# Nanobody design against an Actinomycetes ThiamineS protein

A phenylalanine on a surface strand is the landmark of this site on the ThiamineS protein from Actinomycetes, with an acidic loop and a short helix nearby. All structures and binding outcomes here are computational predictions, and none has been measured.

Target sequence: MAVTVYIPGALRNEAEGAKSLDVEVDANATLGAVLDTVASRHPRLGRRVRDERGQVRRYVNVFIGDDECRTLSGVDTKVPDGTEVRILPSVAGG

Starting nanobody: QVQLQESGGGLVQPGGSLRLSCAASGRSFKILLGSWFRQAPGKEREFVAVAYRSNNYTFYADSVQGRFTVSRDDAKNTVYLQMNSLKPEDTAVYYCAILVKDSSGNFDYYWGQGTQVTVSS

Structure prediction before any mutation:
Amino acid sequence: MAVTVYIPGALRNEAEGAKSLDVEVDANATLGAVLDTVASRHPRLGRRVRDERGQVRRYVNVFIGDDECRTLSGVDTKVPDGTEVRILPSVAGG
Amino acid sequence: QVQLQESGGGLVQPGGSLRLSCAASGRSFKILLGSWFRQAPGKEREFVAVAYRSNNYTFYADSVQGRFTVSRDDAKNTVYLQMNSLKPEDTAVYYCAILVKDSSGNFDYYWGQGTQVTVSS
Repeated sequence: MAVTVYIPGALRNEAEGAKSLDVEVDANATLGAVLDTVASRHPRLGRRVRDERGQVRRYVNVFIGDDECRTLSGVDTKVPDGTEVRILPSVAGG
Repeated sequence: QVQLQESGGGLVQPGGSLRLSCAASGRSFKILLGSWFRQAPGKEREFVAVAYRSNNYTFYADSVQGRFTVSRDDAKNTVYLQMNSLKPEDTAVYYCAILVKDSSGNFDYYWGQGTQVTVSS
């Protein structure tokens, strides 16, 4: 079972240039578990996405399909097989 | 492909109100979030408010919480910022920024050109 995590151009340097990552998940995987795998593979990207408490940083948007994770259950949101996760930086990241 | 038209800025006295509008037009798109930023002279652009499509979830900068209300009308592809109890420190150029999903499934940000808000006696 896999989830695709799309990495925005502005953060690709933190992911060694990767445009996306395929993350293997079990049947009950959460967004938090997916992001743990991302951080394991790319620690710099992981630090840009979540704070030390494991919450998505407020200047980062993480979409599960069309829905940003805060409108759901945040990092506890279930992400079934074939789900598209998109990491988007805040437009104010200047 | 998507064009934004901001309106509603102007000069207002302290304690007054303004309502900003940001109308998006273009071919086949869905607004995933609508947000407002502002930039005062000599300062960096700062986040003001965001309205997400799902559940109309909203989030505000601490400096405007309780005074400003962001909303959206998806039938009109329009995002609003109601600004009440305005203070001189709210003086800035206000920018609408929206994230859209186009018919091909691509996510893109679009920015308005800005509208001036001046709060002065």

Numbering runs sequentially along each chain, without an antibody scheme. Mutations are always in the nanobody. Each variant is built on and compared with the current lead, initially the starting sequence.

Variant 1. L32I+L99Y changes two leucines that touch target F63, with CDR1's L32 also reaching target D66 and CDR3's L99 reaching target L88. The pair is expected to hurt binding. Both replacements keep those partners, but nanobody F107 loses target F63 and L88, perhaps crowded out by the tyrosine.

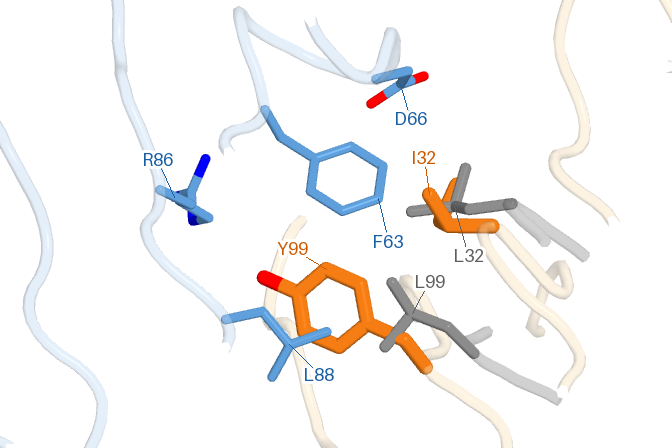
L32I+L99Y near target F63, D66 and L88, with old side chains gray, new ones orange and target residues blue. Throughout, dashed lines are the polar contacts of just the one model drawn; the description keeps to bonds found in a majority of the models.

Variant 2. Y52R+F59W alters CDR2, where Y52 hydrogen-bonds to target N61 and lies against E68 and T71, and F59 rests on target R58. This is expected to hurt. The arginine forms a salt bridge with target E68 but sits near the like-charged R70, while the tryptophan stays on R58. Lost CDR2 hydrogen bonds to target N61, D67 and T71 may outweigh the gain.

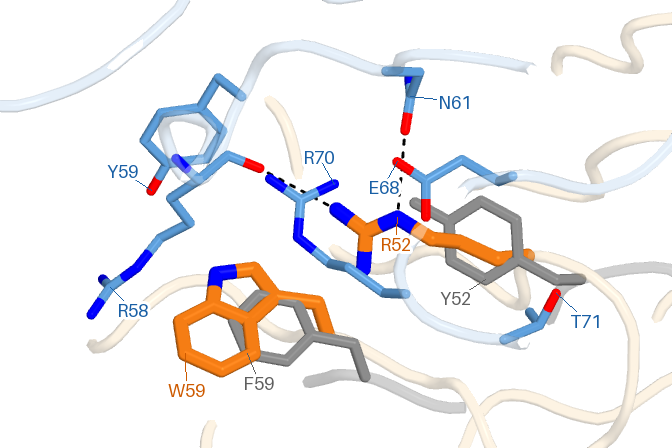
Y52R+F59W beside target R58, N61, E68, R70 and T71.

Variant 3. S54T+Y57L replaces a CDR2 serine that hydrogen-bonds to target D67 and touches T71, and a tyrosine lying on the target's helical R70 and T71. Little change is expected, and the current lead stays. Threonine keeps the hydrogen bond and leucine covers the same helix residues, suggesting that this contact does not require a ring.

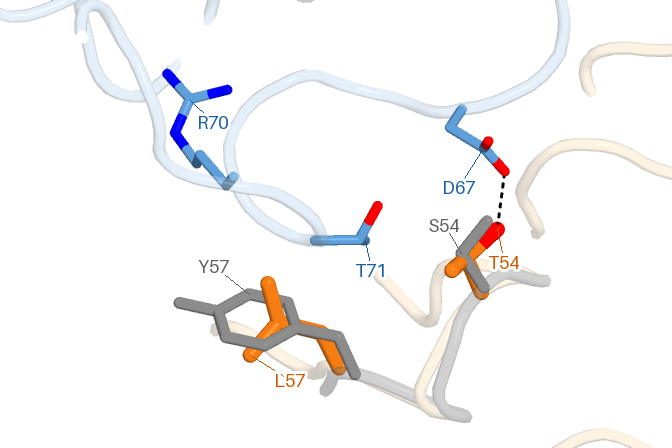
S54T+Y57L with target D67, R70 and T71.

Variant 4. K101S+F107L takes away CDR3's salt bridge to target D66 and the ring spanning target F63, R86 and L88. The swap is expected to hurt. Serine only grazes D66 and leucine misses F63, so both side chains may be too short.

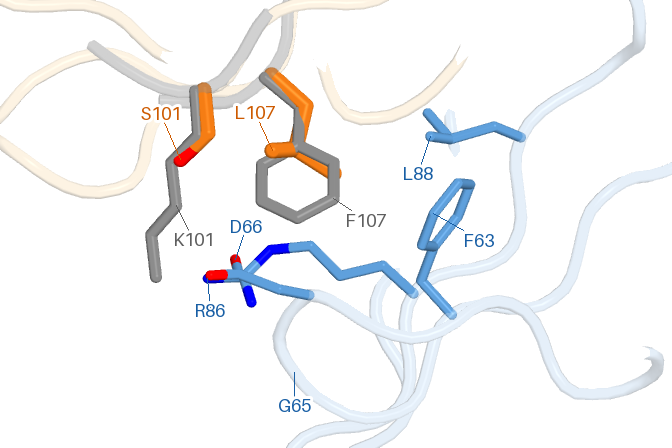
K101S+F107L facing target F63, D66, R86 and L88.

Variant 5. F59I+Y109N changes the ring on target R58 and a CDR3 tyrosine that touches target V91 and hydrogen-bonds to N61 and the P89 backbone. Binding is expected to stay about level, so neither mutation is kept. Both new residues make only glancing contact. A new salt bridge from nanobody R53 to target D67 may partly compensate.

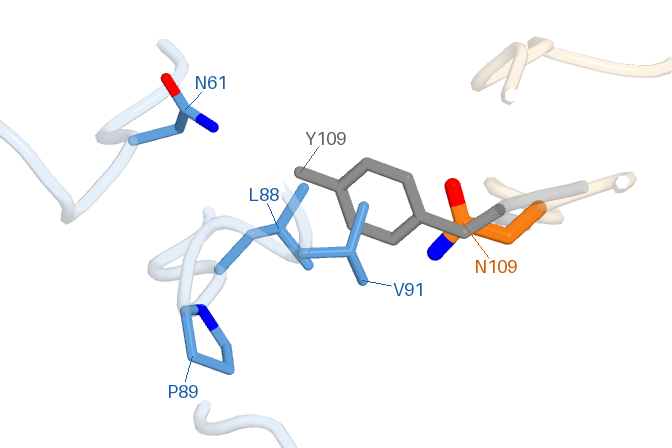
Y109N near target N61, P89 and V91.

Variant 6. L32Y+G105P enlarges the leucine on target F63 and D66 and stiffens CDR3 at a glycine that skims target R86. Together they are expected to hurt. The tyrosine adds a hydrogen bond to D66, but nanobody K30 loses its salt bridge there, possibly through competition. Proline remains marginal to R86.

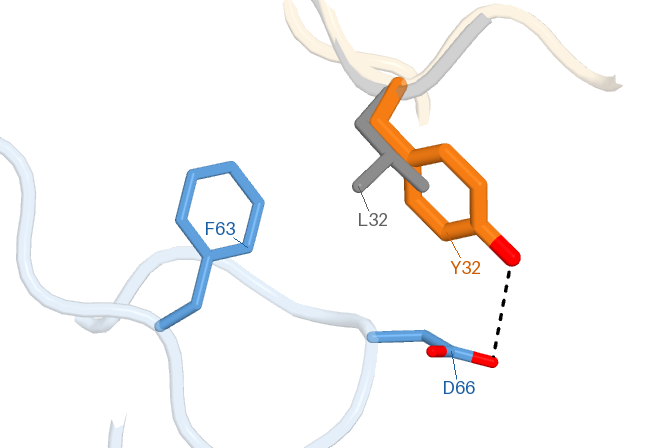
L32Y against target F63 and D66.

Variant 7. L33Y+S54Q replaces a CDR1 leucine on target F63 and the serine bonded to target D67. No clear difference is expected, leaving the current lead in place. The tyrosine holds F63 and hydrogen-bonds to the target V91 backbone, while glutamine touches D67 without a hydrogen bond. Gains and losses seem to cancel.

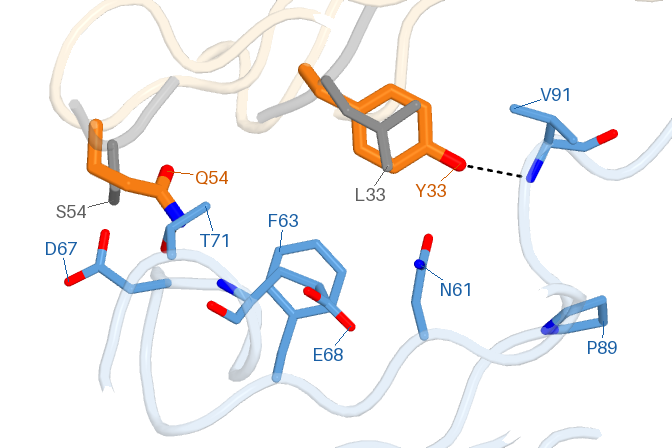
L33Y+S54Q with target F63, D67, T71 and V91.

Variant 8. K30R+F107K changes CDR1's salt-bridge partner for target D66 and the ring across target F63, R86 and L88. The combination is expected to hurt. Both new residues pair with D66, but the lysine abandons the ring's packing and brings positive charge close to R86, a likely double cost.

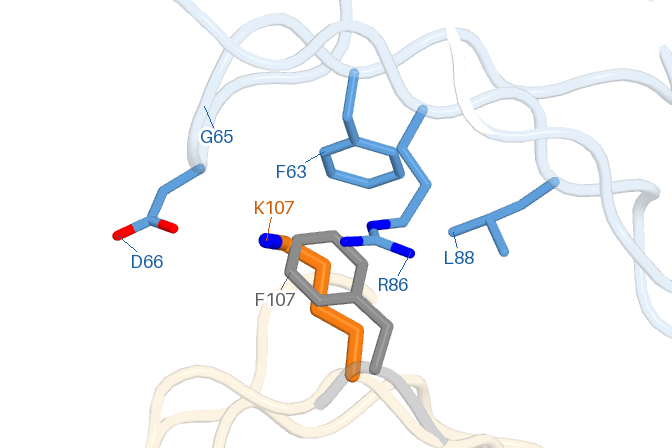
F107K among target F63, D66, R86 and L88.

Variant 9. L33Y+F59Q alters the leucine on target F63 and the phenylalanine on target R58. This pair is expected to help, and it becomes the current lead. The nanobody shifts, with Y33 spanning target F63 and V91, and Q59 and framework F47 meeting target A92. Nanobody R53 and G105 gain polar contacts with target D67 and R86, respectively, although L32 leaves target F63. Since L33Y brings no net gain alongside S54Q, the benefit may depend on the combination and its new pose.

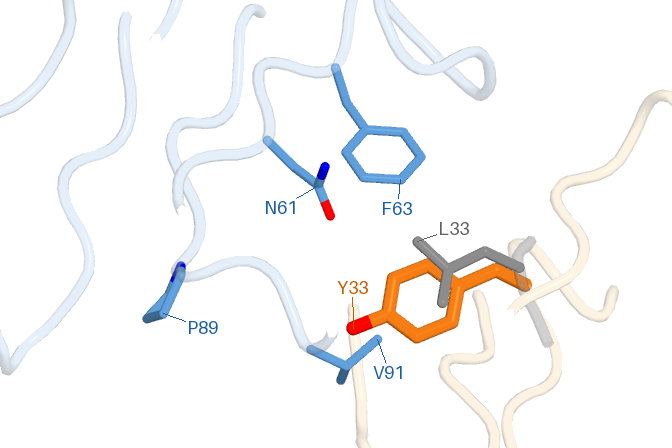
L33Y near target F63 and V91.

Variant 10. L32S+Y57M replaces the leucine now touching only target D66 and the tyrosine on target R70 and T71. It is expected to hurt badly. The prediction settles on no reliable binding arrangement, so contacts cannot explain the loss or assign it to either mutation.

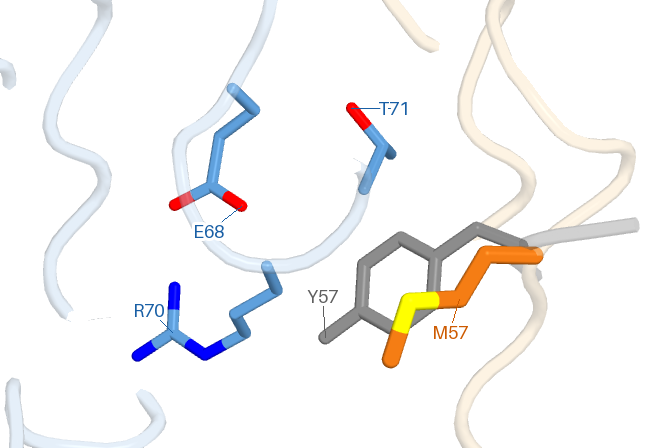
Position of Y57M relative to target E68, R70 and T71.

Variant 11. K30H+Y57E changes the lysine paired with target D66 and the tyrosine on the target helix. These mutations are expected to hurt. Histidine makes a hydrogen bond in place of the salt bridge. Glutamate keeps target T71 but loses R70 despite their opposite charges, hinting that nonpolar coverage suits this spot better.

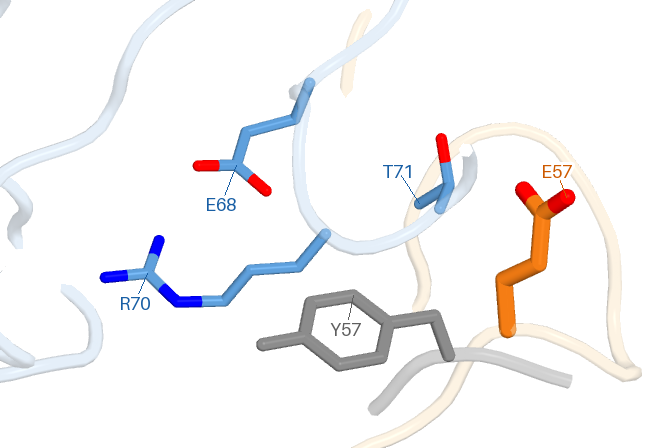
Y57E beside target E68, R70 and T71.

Variant 12. K101H+Y109N replaces CDR3's lysine paired with target D66 and the tyrosine now touching only target V91. The change is expected to help, and both mutations join the current lead. Histidine hydrogen-bonds to D66 and lies against it, while asparagine has no lasting contact. Nanobody K30 and R53 add contacts with D66, and L32 regains target F63. A snugger fit around the acidic loop may explain the gain, though neither mutation is tested alone.

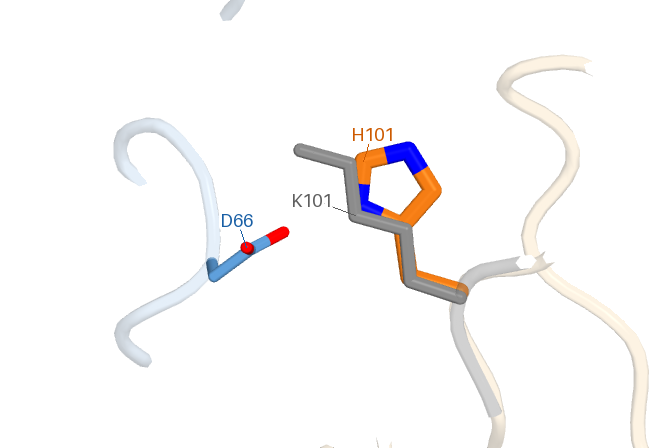
K101H at target D66.

Variant 13. R53N+F107W changes a CDR2 arginine that grips target D66 and forms a salt bridge with D67, plus the ring on target F63, R86 and L88. The result is expected to hurt binding. Asparagine hydrogen-bonds to both aspartates but supplies no charge. Tryptophan keeps all three partners, yet nanobody L32 and L99 lose F63, possibly displaced by its bulk.

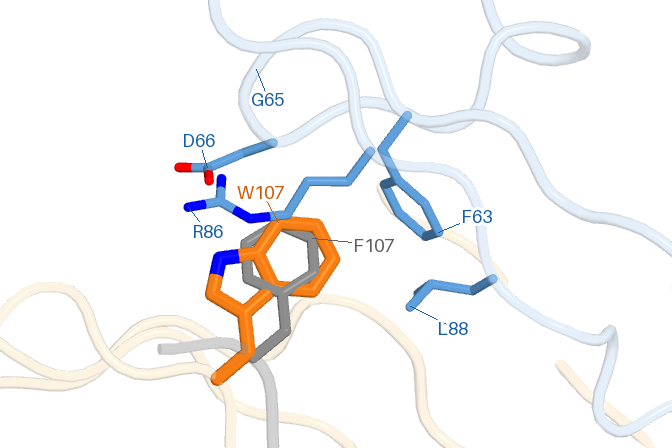
F107W over target F63, R86 and L88.

Variant 14. Y33Q+L99V shrinks two residues on target F63, of which Y33 also covers target V91. This is expected to hurt severely. The pose moves, with glutamine hydrogen-bonding to target N61 and valine staying on F63. Framework F47 loses target A92 and CDR2's V50 loses V91, suggesting that the nonpolar contacts depend on one another.

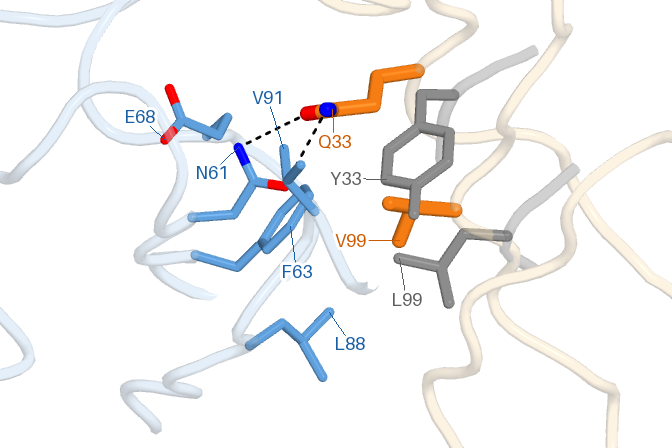
Y33Q+L99V around target N61, F63 and V91.

Variant 15. Y33L+S54N restores leucine where tyrosine spans target F63 and V91, and replaces the serine bonded to target D67. The pair is expected to hurt. Leucine reaches only F63, and asparagine makes no stable contact. Losing the serine's bond is tolerated in variant 7, so the missing tyrosine is a plausible but unproven cause.

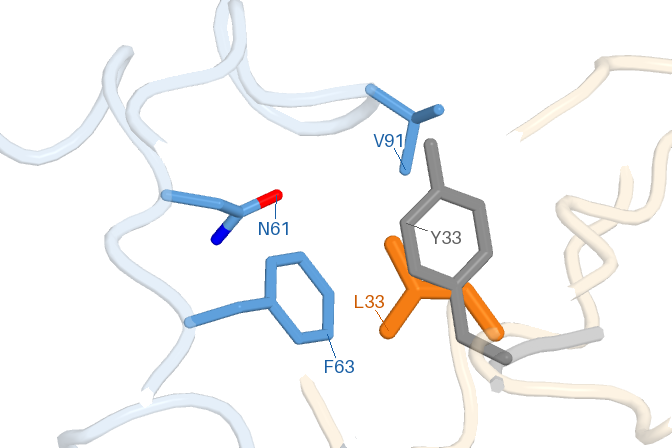
Y33L with target F63 and V91.

Variant 16. N55G+H101K removes a CDR2 asparagine that hydrogen-bonds to the target T71 backbone and restores lysine where histidine sits against target D66. It is expected to hurt. Glycine loses the contact, and nanobody L32 slips off target F63. Lysine recovers its salt bridge, which apparently cannot make up for the looser fit.

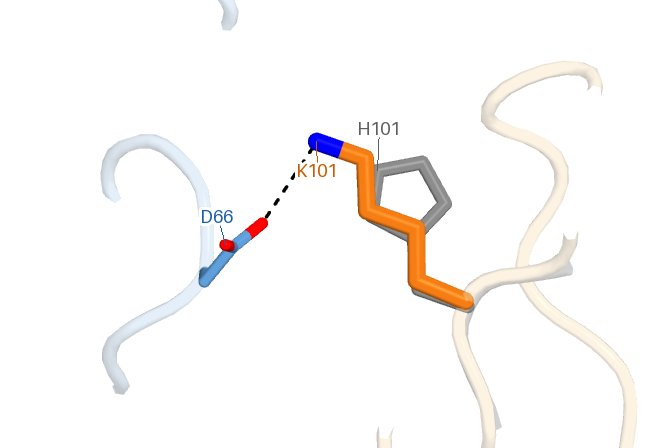
H101K next to target D66.

Variant 17. L99F+F107E changes two CDR3 residues on target F63, with F107 also covering R86 and L88. The substitutions are expected to hurt greatly. In a shifted pose, glutamate pairs with target R12, the new phenylalanine only brushes target L88, and nanobody L32 loses F63 and D66. A charge at this largely nonpolar patch probably disrupts the packing, and extra bulk at 99 may contribute.

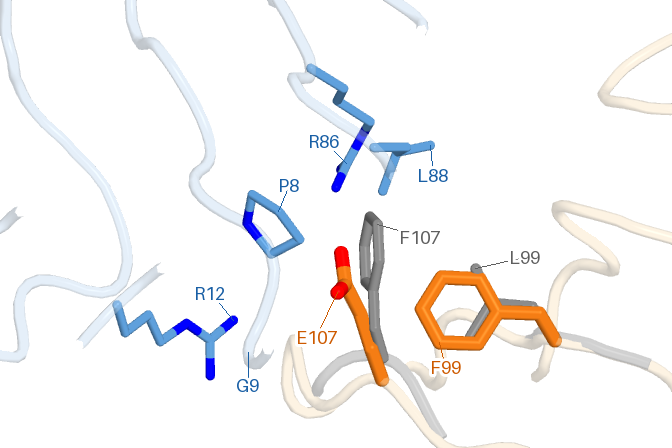
L99F+F107E with target R12, R86 and L88, the old binder laid onto the new pose.

The best design overall is variant 12, carrying L33Y+F59Q+K101H+Y109N. It is predicted to bind far better than the starting nanobody, with moderate confidence in the modelled interface.

Final nanobody: QVQLQESGGGLVQPGGSLRLSCAASGRSFKILYGSWFRQAPGKEREFVAVAYRSNNYTQYADSVQGRFTVSRDDAKNTVYLQMNSLKPEDTAVYYCAILVHDSSGNFDNYWGQGTQVTVSS

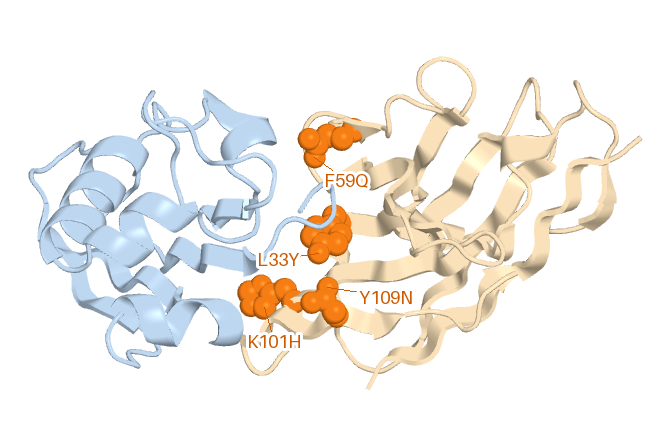
The final complex, with the target pale blue, the nanobody pale orange and side chains that differ from the start as orange spheres.

The predictions favor a close nonpolar fit around target F63, made by leucines at nanobody positions 32 and 99, tyrosine at 33 and phenylalanine at 107. Y33 extends this surface to target V91, joining the nanobody's F37, F47 and V50. The target's acidic D66 and D67 appear to suit positive residues at 30 and 53, histidine at 101 and a small hydroxyl side chain at 54. Nanobody Y52 and N55 supply hydrogen bonds to target N61 and T71, while tyrosine or leucine at 57 covers the helix. Positions 59 and 109 can do without aromatic rings.

Because mutations come in pairs, individual preferences remain inferences. On that basis, the predictions disfavor charge at nanobody position 107, resizing the residues at 32, 99 and 107, and gaining a salt bridge at the expense of existing packing.